# Editing a nanobody against a bacterial endonuclease

The target is a bacterial group I intron-associated PD-(D/E)XK endonuclease.

Target sequence: MDWQTVELLGYTHYSSQGFTILTALVRNDGYDFVAEKDGDFIRVNVKCAGLKDKTNPDSWCISEASGSKVCASRNGRAKKSKVDVYLTYLPQHGRFLELPGDFFDGSVSKSKRIPKHFLK

Starting nanobody, numbered sequentially along the chain: QVQLQESGGGLVQPGGSLRLSCAASGFTFFLYAMSWVRQAPGEGREWVSSIMSISGIAYYADSVKGRFTIARDNVKNTLYLLMDSLKSDDTAVYYCARPSITGDDEYDSWGQGTQVTVSS

Predicted starting complex, target first:
Amino acid sequence: MDWQTVELLGYTHYSSQGFTILTALVRNDGYDFVAEKDGDFIRVNVKCAGLKDKTNPDSWCISEASGSKVCASRNGRAKKSKVDVYLTYLPQHGRFLELPGDFFDGSVSKSKRIPKHFLK
Amino acid sequence: QVQLQESGGGLVQPGGSLRLSCAASGFTFFLYAMSWVRQAPGEGREWVSSIMSISGIAYYADSVKGRFTIARDNVKNTLYLLMDSLKSDDTAVYYCARPSITGDDEYDSWGQGTQVTVSS
């Protein structure tokens, strides 16, 4: 699934819950869109999970930078202080996770495994 | 330091209702998914319900669907479990828990638990 389709699915994830989707005319690095509801503005970066090891079904990962083999990130770079949520698509489950913007904090790598309990 | 404190448990007759609360502090509550987990006497811990951080989408164990409602108040940093049509099988210690994003453990933080007893 291409990143354009995943991003559109991300819009639907929030708009179906009553959020307004705001996009910039001039795109900045860091987040893909803003979801707004009741005066709260949530900076959203859309990710698609990919298998780090195709032989291990528990090896689903997302990357802070672009490079996922399952889905490509559009702009590749999110700065930690500019993202509230990594809206993460799970291709084999057909659904999203909402991972917090500090998901990569303390990681020694730009790629981080999604804990198994989120993959059920 | 993450702190979770449950309240609202008690003794109730079958068919009765209770509302559990969990006061959360020491982390940015609205960015994290939250869960209720219960443990009956002599049993292992059983997942009851989870709620997404931003969208508020909720998930339930089959044993409680249609009877229990998970909710959150991100302004008050409080997680709720509304329990209706209670059965003797619902007797357990109920824990508020935060799903882990960093490790092998399913949850990285737990409350002390609140006892719910359903007796005829």

Every structure and every verdict on binding here comes from prediction, not measurement.

## Design 1: M52Y

Q: Would you expect M52Y to loosen the hold of the template, our best design so far, on the target?

A: Yes, the predicted hold loosens greatly. In CDR2, M52 rests against target H13 and E98, whereas the tyrosine variant cannot be placed reliably. A rigid ring may not fit where flexible methionine does.

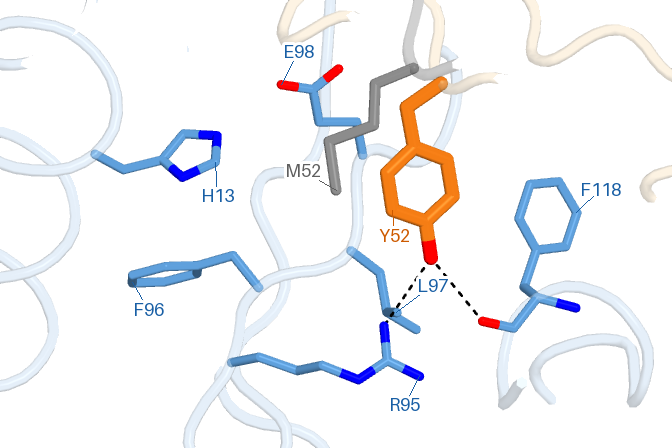
M52Y near target H13, E98 and F118, with the old side chain gray, the new one orange and target residues blue. In every panel, a dashed line is a polar contact in that particular model; some don't hold up in repeat predictions, and the text doesn't count them.

## Design 2: I57S

Q: True or false: the I57S variant and the template are predicted to bind about equally?

A: False; predicted binding is far worse. I57 in CDR2 leans on target Q17, and with serine no convincing complex emerges. A small polar side chain probably offers too little packing surface.

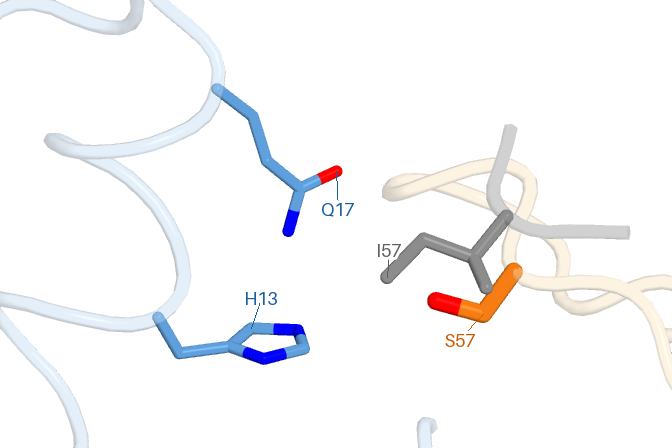
I57S beside target H13 and Q17.

## Design 3: I101Y

Q: Does the I101Y variant retain less predicted affinity than the template?

A: No, it is predicted to hold more, and becomes the template. This CDR3 position still meets target P100 and F118 and trades F103 for L99, while binder Y32 leaves P100. An aromatic ring plausibly suits this nonpolar patch.

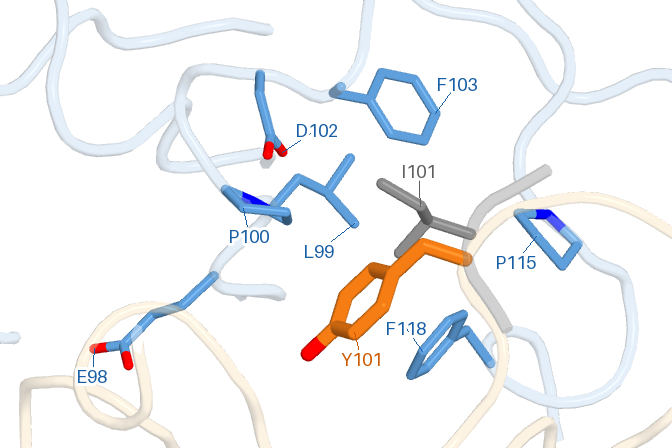
I101Y among target L99, P100, F103 and F118.

## Design 4: I54L

Q: Does I54L weaken the modelled interaction?

A: Yes, the modelled interaction weakens sharply. I54 in CDR2 nestles among target Y14, F19, I42 and E98. Leucine keeps the backbone hydrogen bond to E98 but packs only against I42 and V85, and binder M52 and S55 lose target H13. The side chains are the same size, so branching likely matters.

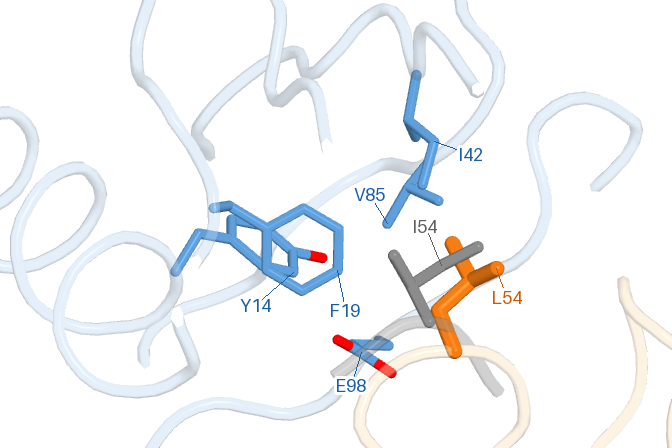
I54L with target Y14, F19, I42, V85 and E98.

## Design 5: M52N/Y101F

Q: What would you expect M52N/Y101F to do to binding strength, if anything?

A: It is predicted to weaken it greatly. Binder M52, against target H13 and E98, becomes shorter and polar, while Y101, against target L99, P100 and F118, loses its hydroxyl. No dependable pose results, and neither edit can be blamed alone.

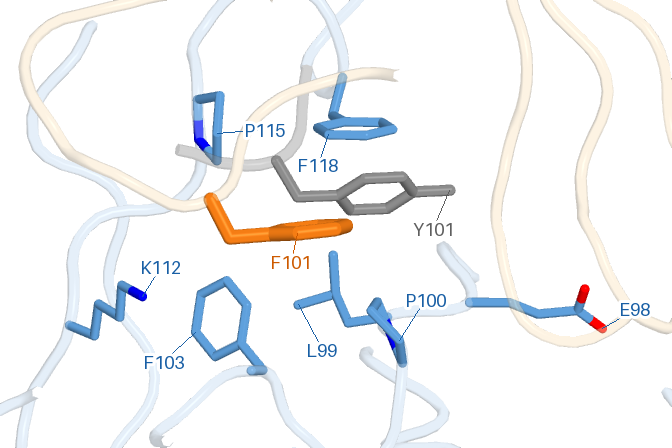
Y101F near target L99, P100, F103 and F118.

## Design 6: F30M/E106I

Q: Would you expect F30M/E106I to loosen the binder's hold?

A: No, the computed hold is about unchanged, so the template stays. In CDR1, M30 settles against target I42, which F30 only grazes. In CDR3, I106 keeps its packing and backbone hydrogen bond with target H117 but forfeits the salt bridge to K120. The effects may be small or may cancel.

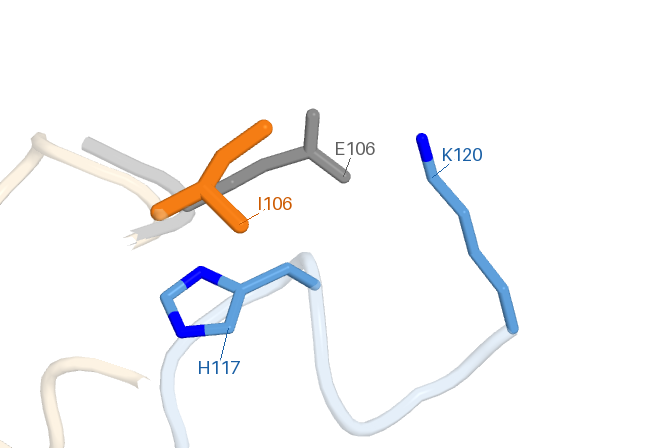
E106I beside target H117 and K120.

## Design 7: Y59W

Q: Claim: the Y59W variant and the template have about equal predicted binding. True or false?

A: False; the variant is predicted to bind worse. Y59 in CDR2 has no lasting partner, whereas tryptophan reaches target F118. Meanwhile binder M52 and S55 lose target H13, and S55 loses Y14, suggesting that the new contact comes at CDR2's expense.

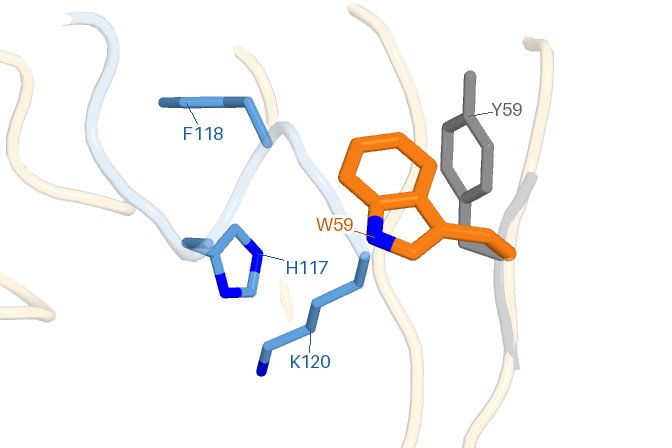
Y59W near target H117, F118 and K120, with the old binder laid onto the new pose.

## Design 8: F30R

Q: Does the F30R variant retain less computed affinity than the template?

A: No, computed affinity is about the same, and the edit is not kept. Arginine replaces a glancing contact with target I42 by a salt bridge to target D40. The cost of pulling charges from water may offset their attraction.

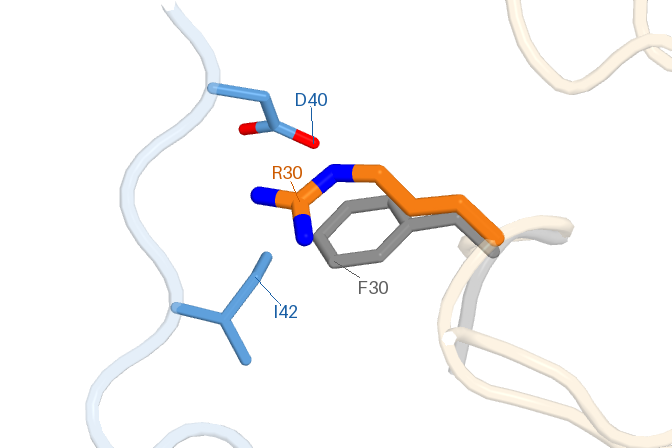
F30R beside target D40 and I42.

## Design 9: M52N/I54L

Q: Does M52N/I54L weaken the predicted interaction?

A: Yes, the prediction is far weaker, with no trustworthy pose. In the template these positions cover target H13, Y14, F19, I42 and E98. I54L is already damaging alone; asparagine does not rescue it, though its own effect remains unknown.

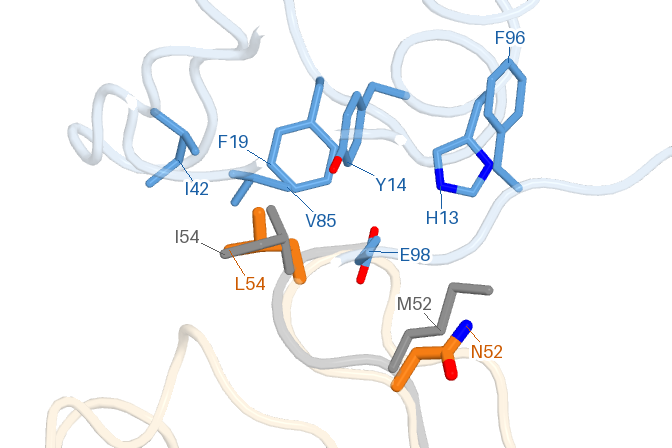
M52N/I54L with target H13, Y14, F19, I42 and E98.

## Design 10: G103D

Q: What, if anything, would you expect G103D to do to binding?

A: It is predicted to strengthen it, and joins the template. Like glycine, aspartate only skims target P115 and H117. Nearby, binder D104 gains packing and a hydrogen bond to the backbone of target K116, and Y101 gains target F103, although E106 loses its backbone bond to H117. Replacing flexible glycine may settle CDR3 into a better shape.

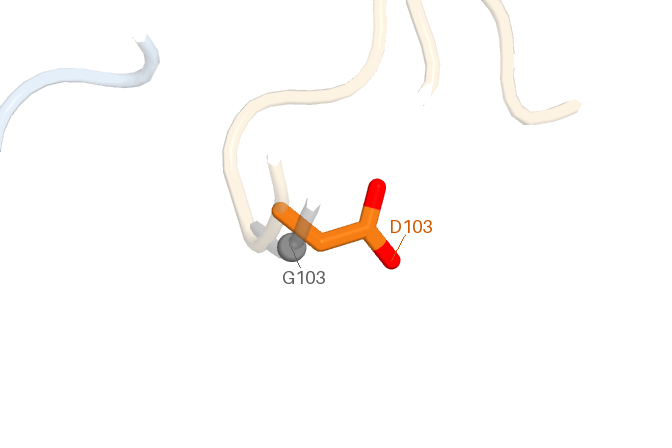
G103D, with no target residue close enough to draw.

## Design 11: Y101F/D103L

Q: Would you expect Y101F/D103L to loosen the hold on the target?

A: Yes, the modelled hold loosens. F101 exchanges target P100 and F103 for L97 and I114, while L103 presses against target S59, R113 and P115. The binder shifts, losing a hydrogen bond from S53 to target E98 and CDR2 packing against H13. The new nonpolar contacts apparently cannot compensate.

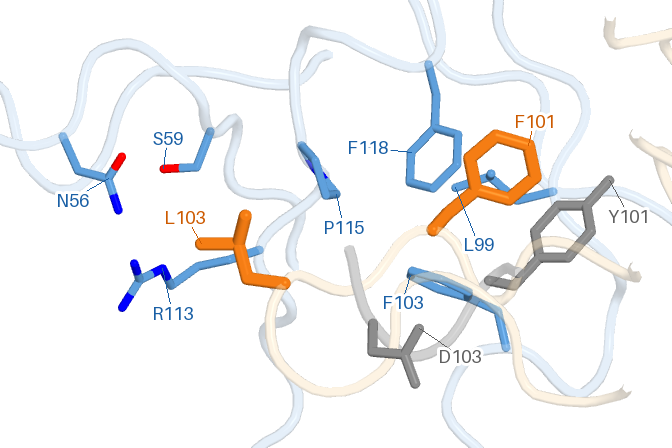
Y101F/D103L with target S59, L99, R113, P115 and F118.

## Design 12: D104M

Q: True or false: the D104M variant should bind about as well as the template in the prediction?

A: False; predicted binding is much worse. D104 in CDR3 forms a salt bridge with target R113 and a hydrogen bond to the backbone of K116. Uncharged methionine finds no stable partner, which suggests that this basic patch favors a carboxylate.

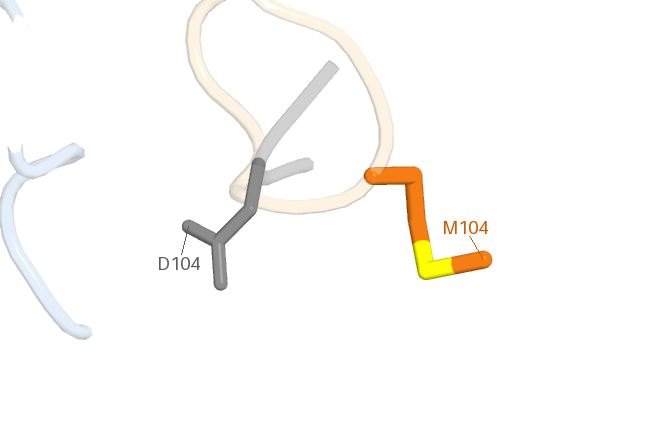
D104M, with the old binder laid onto the new pose and no target residue near enough to draw.

## Design 13: L31Q/Y59W

Q: Does the L31Q/Y59W variant retain less predicted affinity than the template?

A: No, predicted affinity rises, and both edits are carried forward. L31 in CDR1 hardly reaches the target, whereas glutamine hydrogen-bonds to the backbone of target D84 and G101 and rests on P100. W59, like Y59, makes no persistent contact. The amide is a plausible explanation, but L31Q is not tested alone.

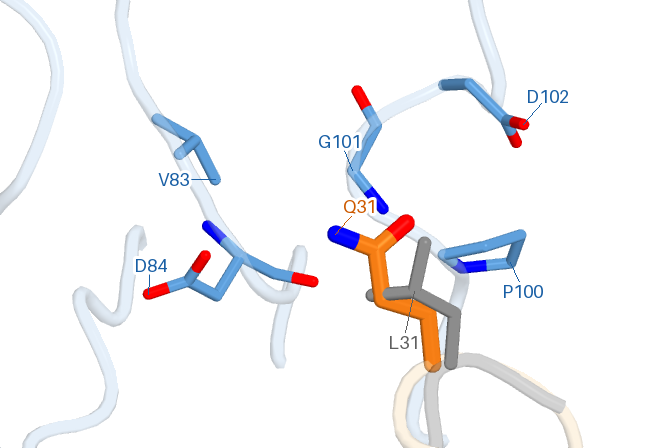
L31Q near target D84, P100 and G101.

## Design 14: S53K

Q: Does S53K weaken the computed interaction?

A: Yes, the computed interaction weakens drastically. S53 in CDR2 hydrogen-bonds to target E98 through both backbone and side chain, and the lysine variant has no credible placement. Despite its complementary charge, lysine is probably too long.

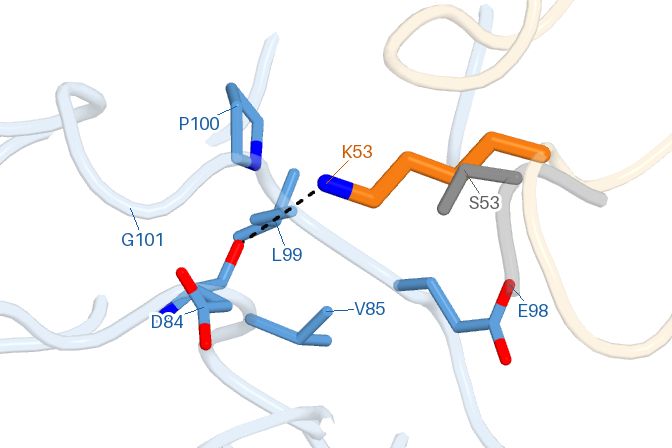
S53K near target D84, V85, E98 and P100.

## Design 15: I54M/Y101A

Q: How would you expect I54M/Y101A to affect binding, if at all?

A: It is predicted to weaken it. M54 keeps isoleucine's contacts except target V85. A101 gains a backbone hydrogen bond to target K112 but gives up L99, P100 and F118. Losing the ring may matter, although the edits cannot be separated.

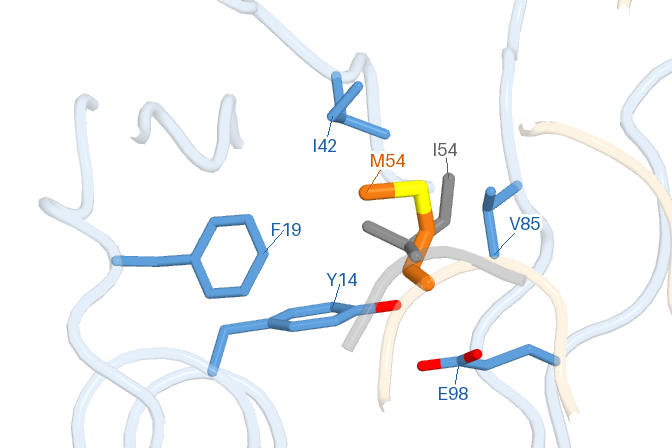
I54M among target Y14, F19, I42, V85 and E98.

## Design 16: S100A/D105H

Q: Would you expect S100A/D105H to loosen the binder's grip?

A: Yes, the predicted grip loosens. Both CDR3 positions use their backbones to hydrogen-bond with target H117; A100 keeps that bond and H105 loses it. Binder D103 also takes over target R113 and K116 from D104, hinting that the pair rearranges the loop unfavorably.

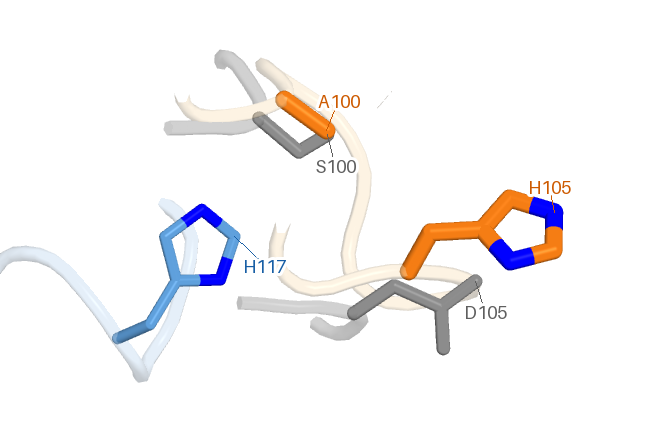
S100A/D105H beside target H117.

## Design 17: I54F

Q: Claim: the I54F variant and the template are modelled to bind about equally. True or false?

A: False; modelled binding is worse. Phenylalanine keeps target I42 and V85 and reaches D84, but leaves Y14 and F19. Binder F30 loses its packing, and Q31 its bond to target G101. The ring may crowd CDR1 without filling isoleucine's niche.

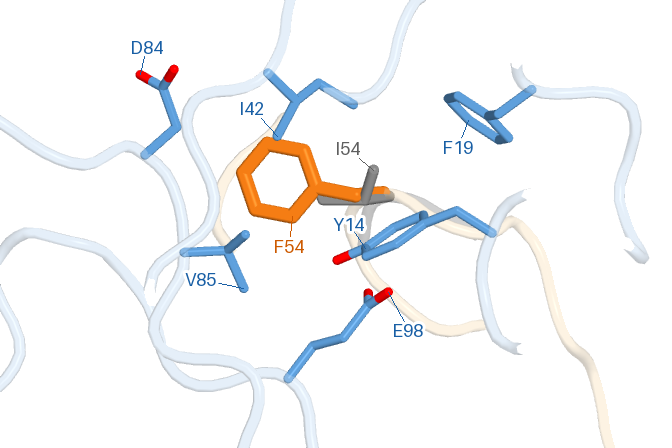
I54F with target Y14, F19, I42, D84 and V85.

## Design 18: I57Y

Q: Does the I57Y variant retain less expected affinity than the template?

A: No, it is expected to retain about the same, so I57 stays. Tyrosine lies against target R95 instead of Q17. Given the serine result, this position seems to need bulk more than a particular partner.

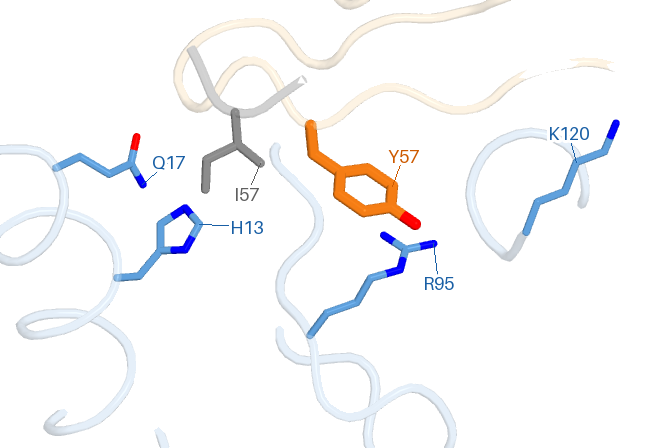
I57Y near target H13, Q17 and R95.

## Design 19: I54G

Q: Does I54G weaken the modelled interaction with the target?

A: Yes, the modelled interaction weakens. Glycine only brushes target F19, I42 and E98, losing isoleucine's packing and its backbone bond to E98. The nonpolar niche is presumably left unfilled.

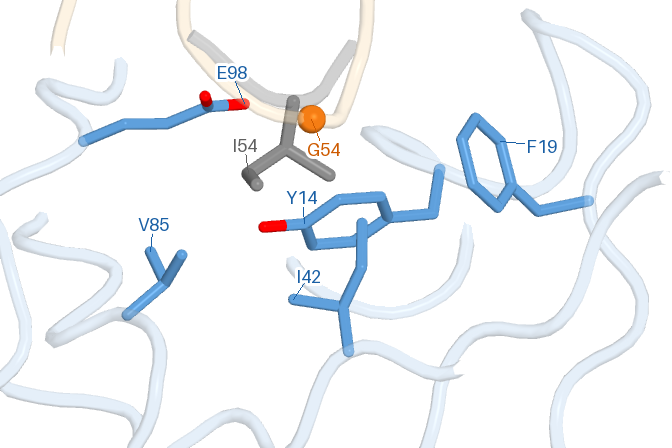
I54G among target Y14, F19, I42, V85 and E98.

## What the target wants

The best design overall is design 13, carrying L31Q/Y59W/I101Y/G103D. It is predicted to bind far better than the start, with a confidently modelled interface.

Final sequence: QVQLQESGGGLVQPGGSLRLSCAASGFTFFQYAMSWVRQAPGEGREWVSSIMSISGIAWYADSVKGRFTIARDNVKNTLYLLMDSLKSDDTAVYYCARPSYTDDDEYDSWGQGTQVTVSS

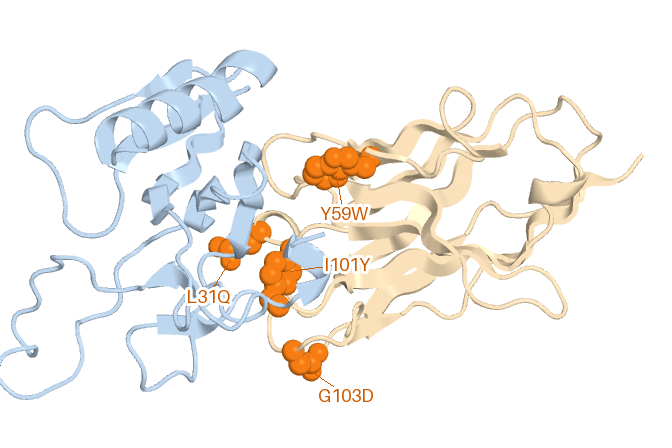
The final complex, target pale blue and binder pale orange, with side chains that differ from the start as orange spheres.

In the binder's CDR2, the predictions favor a precise fit: small serines at 53 and 55 hydrogen-bonding to target E98, methionine at 52 against target H13, and a sizeable side chain at 57. At 54, isoleucine is favored for the niche formed by target Y14, F19, I42 and V85.

In CDR3, they favor tyrosine at 101 on target L99, P100, F103 and F118, aspartate at 104 for target R113 and K116, and aspartate over glycine at 103, probably for loop shape. The backbones of binder S100 and D105 hold target H117. In CDR1, glutamine at 31, favored together with W59, bonds to the target's backbone, while position 30 is tolerant.

The predictions argue against tyrosine at binder position 52, lysine at 53, leucine, phenylalanine or glycine at 54, serine at 57 and methionine at 104. They give little reward for new contacts that displace CDR2 from target H13, Y14 and E98.